A nanobody against the helical face of PilT

A protein surface that mixes exposed aromatic rings with charged and amide groups poses a double problem: a partner must cover the nonpolar parts closely without burying a polar group unpaired or bringing like charges together. The site considered here, on the twitching motility protein PilT from Lactobacillales, is such a surface. All structures and binding outcomes below are predictions, with no measured affinities behind them.

The target sequence, possibly a single domain of the protein, is: MYLLDTNIYIAFYERYYPQRNFPTFWEKLVQTFQQEVVVPRVVMEETKNSAWLNTYMTETCGLNPIDHRKYWIQWAEVLNNVRNNPVYTSEALDSQNGWSKETVADAWLLAIAKEEKYILVTEETKNVNLYKGGPVRSAKIPDVAKDIGVECIDRLEFFKRIELSI

The starting nanobody is: QVQLVESGGGLVQAGGSLRLSCAASGSTSNLYGRGWYRQAPGKQRELVAVIILEITTFYADSVEGRSTISSDNAKNTVYLQLSSLKPEDTAVYYCNARSQDEVEPGTTLDYWGQGTQVTVSS

Co-folded model of the target and the binder:
């Protein structure tokens, strides 16, 4: 089972595979989203800024989001890992888009993926300079995934694993 | 080791308010979660409210809008303010603290207080 971060859905829709130009891409993914992808409610809420994408997920695919709040203990553990890592400043948790905000999906995705042993899909890149300079103000999913033992892949590896061919 | 002591329970009429206190002592520097659970007769213990990292509060649906969790770091004490109390809020309320194990950091530790009775009369 795969967990896609919100930026994967948005990048598919806005950047790589606009539905007008790539209708077959979206048609072929319906079964994958129904059978191999889990969507937390916090991610579904973040896709509401795109009416087409939200309708595709809720109506075309018929997806029922899982309640991410059931994983609040694991979420707290992810946040505690970030807090205790001196590579991060407090802004990684406390800022406007910091991970301690209940509406920010990043830590919820890591918590769910760790507990359920799901594969996390993101286009975020690891910070290659992590631990080489002063503390950083933001955490990245791939860096924290490595720290807590969550398998994290990009979109191209995701397509390979689901055997997508168009 | 962490010791937790609850206080502030008692009998209150429906519609009333109550403030519970939880003082922590011992090795408290590794705590990342402080909160309250309750157990009514014949029911399982359930979450009421939690403070995570002294930043984020999380409330059970049954008490959301009627409860406030807060902390006083100088006193190492966590408070639960309950308002608009209902007879179904009658339970033993337990203070809880969570820490990461210093010896095995992948392991979490739970600490529990003795409980304080809250009884809401109609």
């Amino acid at each position: 089972m795969y967990l896609l971060d919100t930026n994967i859905y948005i990048a598919f829709y806005e950047r790589y595979y606009p539905q007008r130009n790539f209708p077959t891409f979206w048609e072929k993914l319906v079964q994958t989203f129904q059978q191999e992808v889990v969507v937390p409610r916090v991610v579904m809420e973040e896709t509401k800024n795109s009416a087409w994408l939200n309708t595709y997920m809720t109506e075309t695919c018929g997806l029922n989001p899982i309640d991410h709040r059931k994983y609040w203990i694991q979420w707290a553990e992810v946040l505690n890992n970030v807090r205790n890592n001196p590579v991060y400043t407090s802004e990684a948790l406390d800022s406007q888009n910091g991970w301690s905000k209940e509406t920010v999906a990043d830590a919820w995705l890591l918590a769910i993926a760790k507990e359920e042993k799901y594969i996390l899909v993101t286009e975020e890149t690891k910070n290659v300079n992590l631990y080489k300079g002063g503390p950083v103000r933001s955490a990245k999913i791939p860096d924290v995934a490595k720290d807590i033992g969550v398998e994290c892949i990009d979109r191209l590896e995701f397509f390979k694993r689901i055997e997508l061919s168009i | 080791q962490v010791q937790l002591v609850e206080s502030g329970g008692g009998l209150v009429q429906a519609g009333g308010s109550l403030r519970l206190s939880c003082a922590a002592s011992g090795s408290t520097s590794n705590l990342y979660g402080r909160g309250w659970y309750r157990q009514a007769p014949g029911k399982q213990r359930e979450l009421v409210a939690v403070i995570i990292l002294e930043i984020t509060t999380f409330y059970a649906d049954s008490v959301e809008g009627r409860s406030t969790i807060s902390s006083d770091n100088a006193k190492n004490t966590v408070y639960l303010q309950l308002s608009s109390l209902k007879p179904e809020d009658t339970a033993v309320y337990y203070c809880n603290a969570r820490s990461q194990d210093e010896v095995e950091p992948g392991t979490t530790l739970d600490y529990w207080g003795q409980g304080t009775q809250v009884t809401v009369s109609s």

Residues are numbered sequentially along each chain, not by an antibody convention. The site is mainly helical, running from target Arg69 to Asn84, with loop residues Ser100 and Glu102 alongside. The binder meets it chiefly through CDR2, helped by CDR1, CDR3 and the framework. Each candidate carries substitutions in the binder and is compared with the template, the best design up to that point.

The first candidate is T56Q. In CDR2, Thr56 rests against target Trp75 and hydrogen-bonds to the backbone of target Ser100. If T56Q is introduced, binding is predicted to weaken. Gln56 still touches Trp75, but bonds to target Glu102 instead. A compact, branched side chain probably fits here better than a long, flexible one.

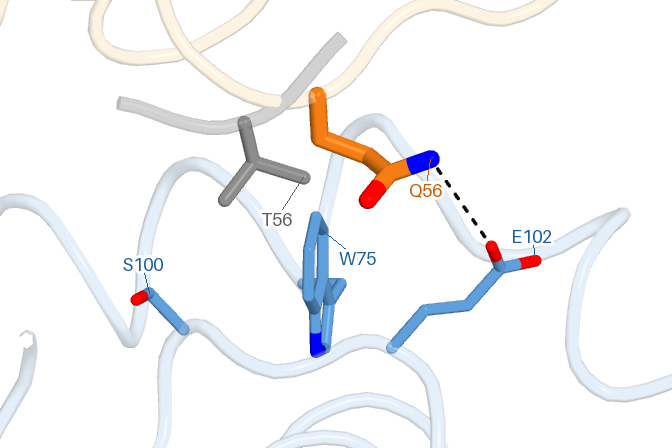
T56Q beside Trp75, Ser100 and Glu102, with the old side chain gray, the new one orange and target residues blue. Here and below, any dashes link polar atoms that lie close in one sampled model; the text goes by what most predictions agree on, which may be fewer bonds.

F58W enlarges a CDR2 ring that lies against target Arg69, Trp72 and Glu102. One would expect this variant to bind more weakly than the template. Trp58 keeps Arg69 and Trp72 but loses Glu102, and new hydrogen bonds from binder Tyr32 and Gln100 do not compensate. The larger indole may sit less comfortably in the space the phenyl ring occupies.

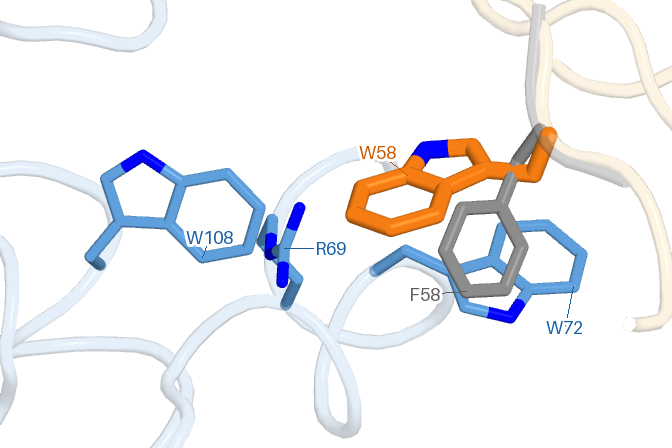
F58W with target Arg69, Trp72 and Trp108, the old binder laid onto the new pose.

The next candidate pairs F58W with I52V, which shortens a CDR2 side chain touching target Trp72, Trp75 and Ala76. The pair hurts predicted binding. Val52 keeps all three neighbors and binder Glu54 gains a salt bridge to target Arg83, but Trp58 again lacks Glu102. Since F58W is unfavorable alone, the valine need not be responsible.

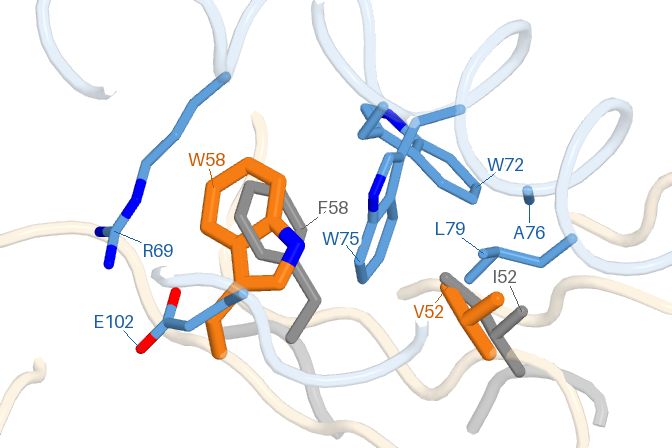
I52V and F58W with target Arg69, Trp72, Trp75, Ala76, Leu79 and Glu102.

L53Y and Y59Q both lie in CDR2, where Leu53 meets target Leu79, Asn80 and Arg83, and Tyr59 only grazes Arg69. Computed affinity turns out far lower. No reliable bound arrangement emerges, so there are no new contacts to read. A rigid phenol may be too bulky for the leucine's place, though Y59Q could contribute.

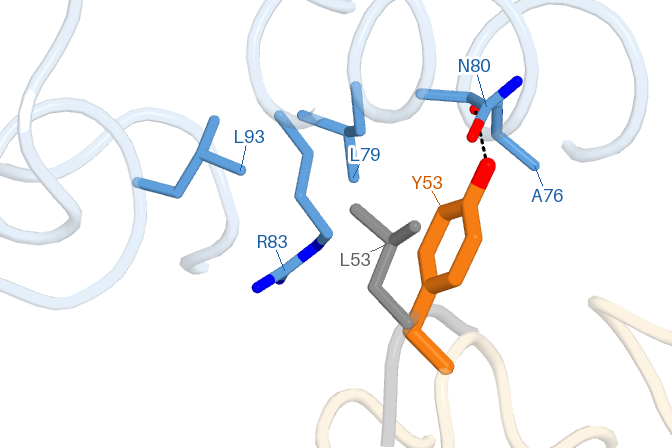
L53Y with target Ala76, Leu79, Asn80, Arg83 and Leu93.

In CDR3, R98K alters a residue touching target Ile73, and T107I one with no persistent target contact. Predicted binding strength seems higher than for the template. Lys98 reaches both Trp72 and Ile73, while Ile107 stays clear. Binder Tyr32 gains a hydrogen bond to target Glu77, and binder Gln100 touches Glu77 and bonds to Asn80. The slimmer lysine may let the loop settle closer, but the two effects cannot be separated. This candidate becomes the template.

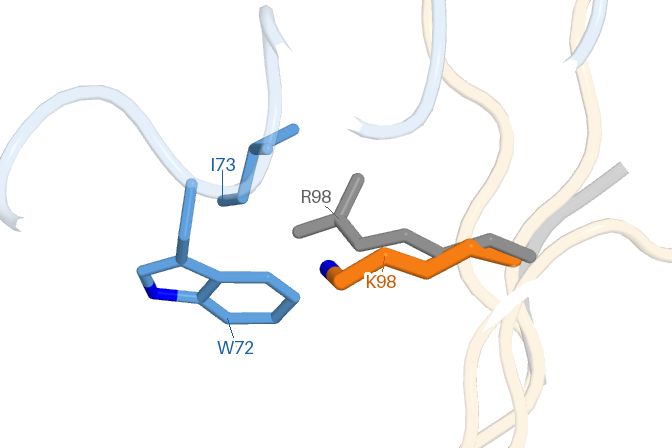
R98K with target Trp72 and Ile73.

I52F and K98R follow, changing the isoleucine against target Trp72, Trp75 and Ala76 and the lysine against Trp72 and Ile73. This variant should bind far less tightly than the template. The model cannot place it with confidence. Arginine at 98 is compatible with the starting complex, so suspicion falls mainly on the phenyl ring, which may crowd the target helix.

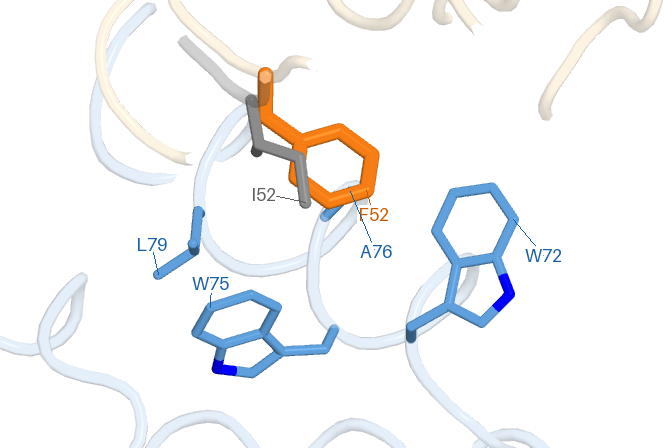
I52F with target Trp72, Trp75, Ala76 and Leu79.

G106S adds a small side chain at a CDR3 position that makes no lasting contact with the target. With it, binding is expected to improve. Ser106 also stays off the target, so contacts do not explain the gain; serine may restrict a loop that glycine leaves flexible. The substitution joins the template.

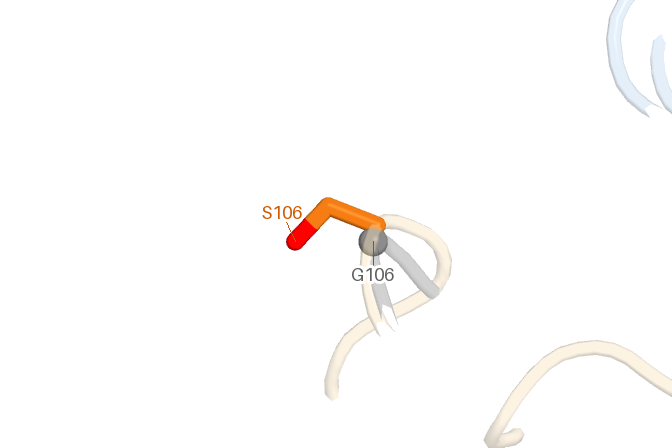
G106S, with no target residue close enough to be drawn.

L53E and F58Q replace the leucine beside target Leu79, Asn80 and Arg83 and the ring beside Arg69, Trp72 and Glu102. One would expect much weaker binding from this variant. No dependable pose is found. Although glutamate could in principle pair with Arg83, giving up two hydrophobic contacts for polar groups that are costly to dehydrate probably outweighs that opportunity.

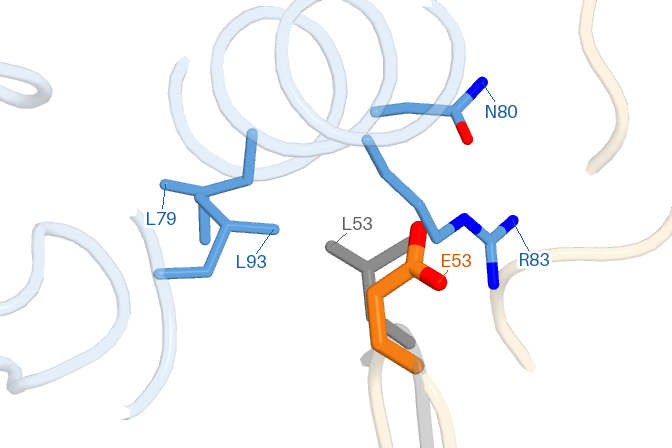
L53E with target Leu79, Asn80, Arg83 and Leu93, the variant laid onto the earlier design's pose.

Consider T56D with Y59L. Thr56 now touches target Glu102 as well as Trp75, and still bonds to the Ser100 backbone; Tyr59 brushes Arg69. The pair greatly harms modelled binding. Asp56 keeps Trp75 but loses the hydrogen bond and brings its negative charge close to Glu102. Leu59 makes no stable contact, and binder Ile52 leaves Trp75. Repulsion between the carboxylates is a likely cause.

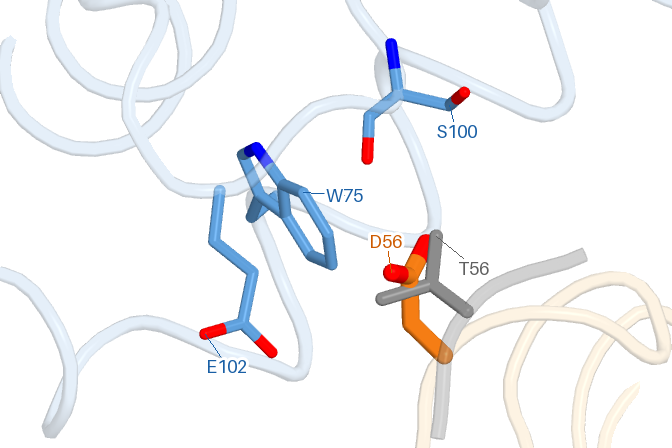
T56D with target Trp75, Ser100 and Glu102.

Y59D and T108D change the tyrosine at the edge of target Arg69 and a CDR3 threonine that hydrogen-bonds to target Glu77. Predicted affinity comes out much lower. Asp59 remains marginal to Arg69, while Asp108 lies against Glu77, acid facing acid. Binder Tyr32 loses its bond to Glu77 and Gln100 its contact there, suggesting that the added charge disturbs the surrounding polar network.

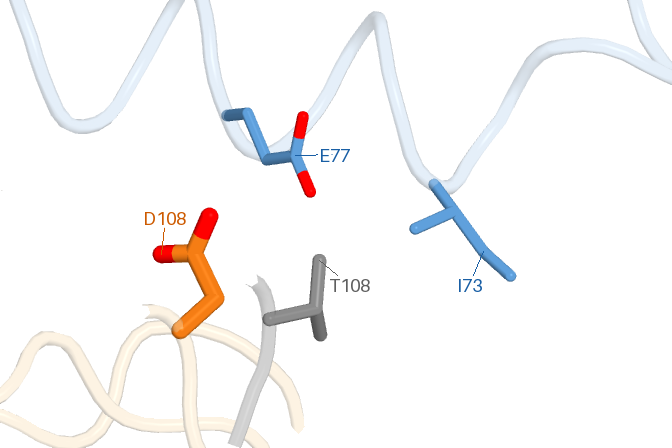
T108D with target Ile73 and Glu77.

Y32L and L53P come next. In CDR1, Tyr32 covers target Ala76, Glu77 and Asn80 and bonds to Glu77, while Leu53 meets Leu79, Asn80 and Arg83. Computed binding strength appears far below the template's. Leu32 retains only Glu77, and Pro53 scarcely reaches Arg83. Binder Ile55 moves onto Leu79 and Asn80, but this rearrangement apparently cannot replace the lost coverage of the helix.

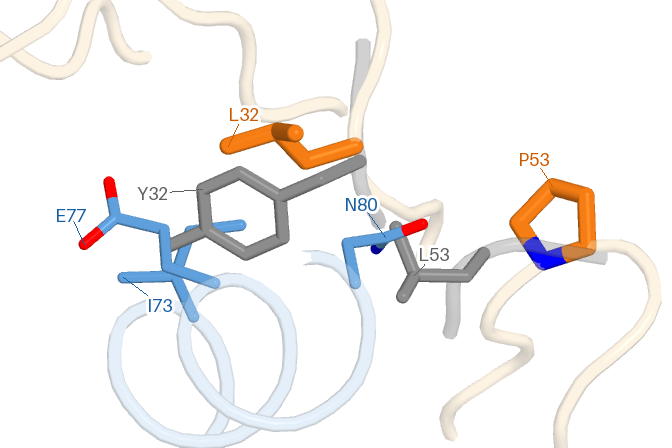
Y32L and L53P with target Ile73, Glu77 and Asn80, the old binder laid onto the new pose.

I52M and Y59I alter the isoleucine beside target Trp72, Trp75 and Ala76 and the tyrosine skirting Arg69. The variant should bind much less tightly than the template. Its position on the target is left uncertain. Methionine is hydrophobic but longer and unbranched, so shape may matter at 52, although the substitution at 59 confounds that reading.

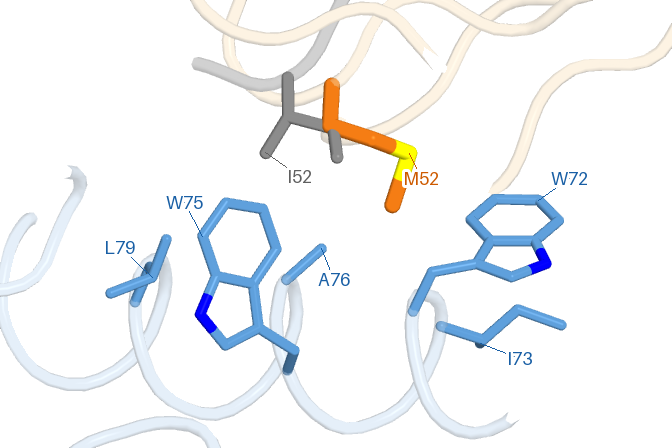
I52M with target Trp72, Ile73, Trp75, Ala76 and Leu79.

I55E and T56S are neighbors in CDR2. Ile55 lightly touches target Asp94 and Ser100, and Thr56 contacts Trp75, Glu102 and the Ser100 backbone. If both are introduced, binding is predicted to weaken sharply. Glu55 only brushes target Lys101, Ser56 bonds to Glu102 instead of Ser100, and binder Tyr32 and Ile52 lose Glu77 and Trp75 respectively. An acid near Asp94 and the loss of threonine's methyl group may both count.

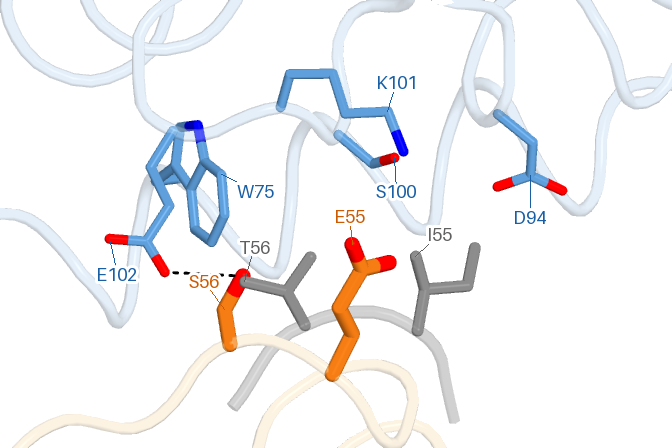
I55E and T56S with target Trp75, Asp94, Ser100, Lys101 and Glu102.

T56V and Y59V revisit the threonine at target Trp75, Ser100 and Glu102 and the tyrosine near Arg69. One would expect this variant to bind about as tightly as the template, which is retained. Val56 keeps only Trp75, while the backbones of Val59 and binder Leu53 gain hydrogen bonds to Arg69 and Arg83 respectively. Valine shares threonine's branched shape, which may matter more than the hydroxyl, though the new bonds could mask a loss.

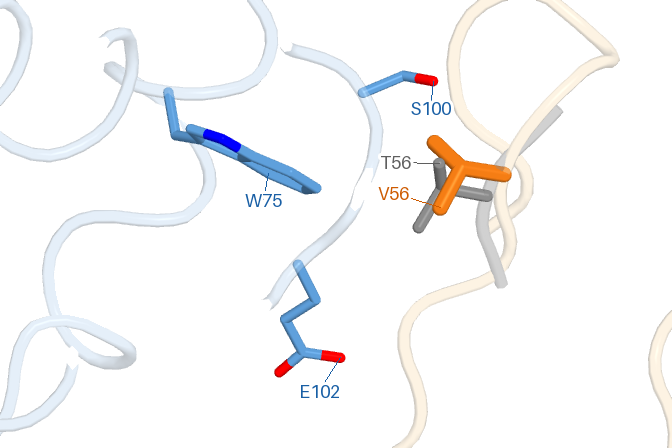
T56V with target Trp75, Ser100 and Glu102.

Now take L31T and I52T. In CDR1, Leu31 bonds through its backbone to target Arg83, and Ile52 lies against Trp72, Trp75 and Ala76. Together they severely hurt predicted binding. No well-defined complex results. Threonine at 31 still has the backbone needed for that bond, so the likelier culprit is a hydroxyl at 52 among nonpolar neighbors.

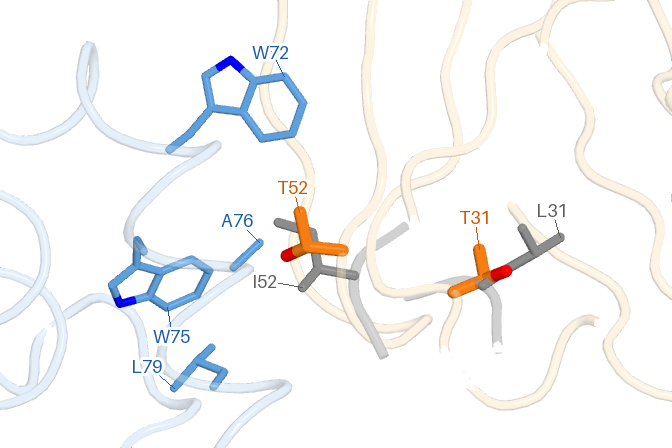
L31T and I52T with target Trp72, Trp75, Ala76 and Leu79.

G33L adds a side chain in CDR1 where glycine has no regular target contact, and L53I reshapes the leucine at target Leu79, Asn80 and Arg83. Modelled affinity turns out higher. Leu33 covers Trp72 and Ala76; Ile53 keeps the leucine's neighbors, adds Leu93 and makes a backbone bond to Arg83. Binder Tyr37 reaches Trp72 as Ile52 and Lys98 leave it, Ile55 meets Leu93 and Asp94, and Tyr32 loses its bond to Glu77. Fuller nonpolar coverage probably explains the gain, without either substitution being isolated. Both enter the template.

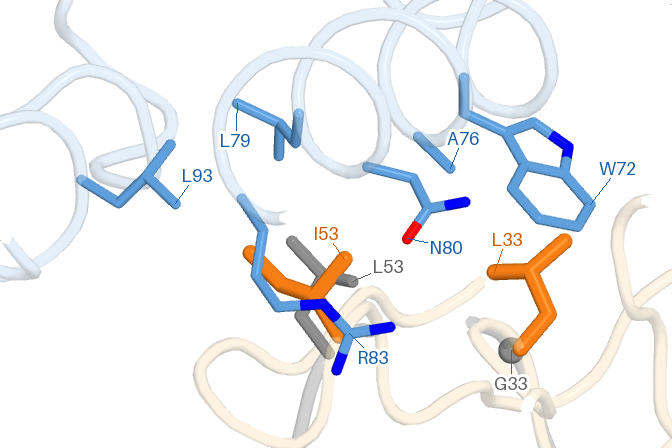
G33L and L53I with target Trp72, Ala76, Leu79, Asn80, Arg83 and Leu93.

I52F, this time alone, replaces an isoleucine that now touches target Trp75 and Ala76. Predicted binding strength seems far lower than for the template. Phe52 lies against Leu79 and Asn80 instead, and binder Ile53 loses both those contacts and its bond to Arg83. The ring apparently does not fit the isoleucine's place and displaces its neighbor.

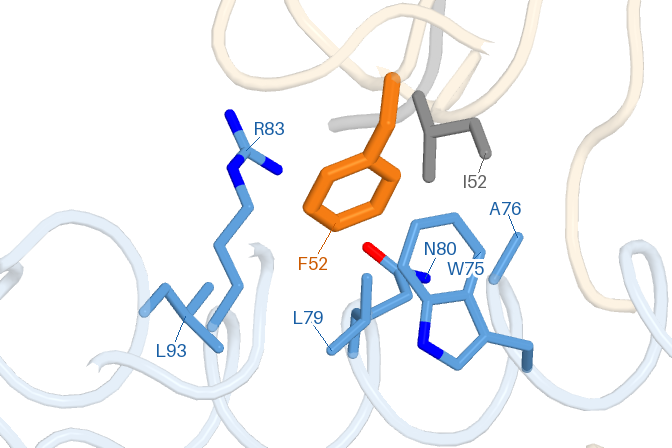
I52F with target Trp75, Ala76, Leu79, Asn80, Arg83 and Leu93.

The best design overall carries G33L, L53I, R98K, G106S and T107I. It is predicted to bind far better than the starting nanobody, with a confidently modelled interface.

Its sequence is: QVQLVESGGGLVQAGGSLRLSCAASGSTSNLYLRGWYRQAPGKQRELVAVIIIEITTFYADSVEGRSTISSDNAKNTVYLQLSSLKPEDTAVYYCNAKSQDEVEPSITLDYWGQGTQVTVSS

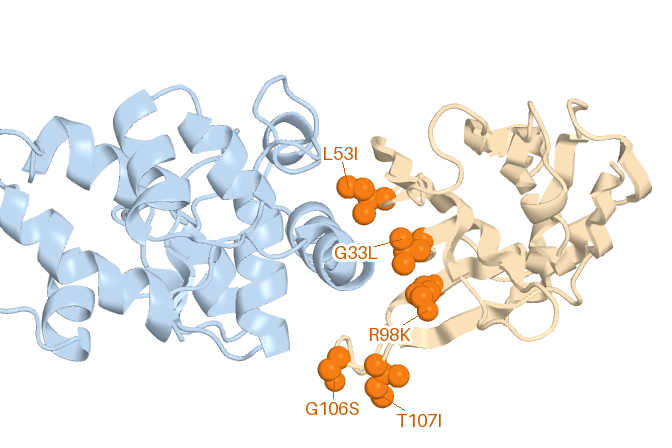
The final complex, with the target pale blue, the binder pale orange and side chains that differ from the start as orange spheres.

The predictions favor a binder that covers the target helix with closely fitting hydrophobic groups. Target Trp72 is surrounded by binder Leu33, Tyr37, Leu47, Val50 and Phe58, with phenylalanine preferred to tryptophan at 58. Branched aliphatic residues suit binder positions 52 and 53, the first against Trp75 and Ala76, the second against Leu79, Asn80, Arg83 and Leu93. Ile55 extends this cover, and a small branched residue at 56 meets Trp75.

Polar contacts border this core. Binder Tyr32 lies across Glu77 and Asn80, Gln100 bonds to Asn80, and target Arg69 pairs with framework Asp61 and Glu64 and the backbone of Tyr59. In CDR3, serine at 106 and the pairing of Lys98 with Ile107 are favored, perhaps through loop shape. The predictions argue against an aromatic ring at 52 and, less certainly because these substitutions come in pairs, against polar residues in the core, tyrosine or proline at 53, and acids at 55, 56 or 108, near the target's Asp94, Glu102 and Glu77.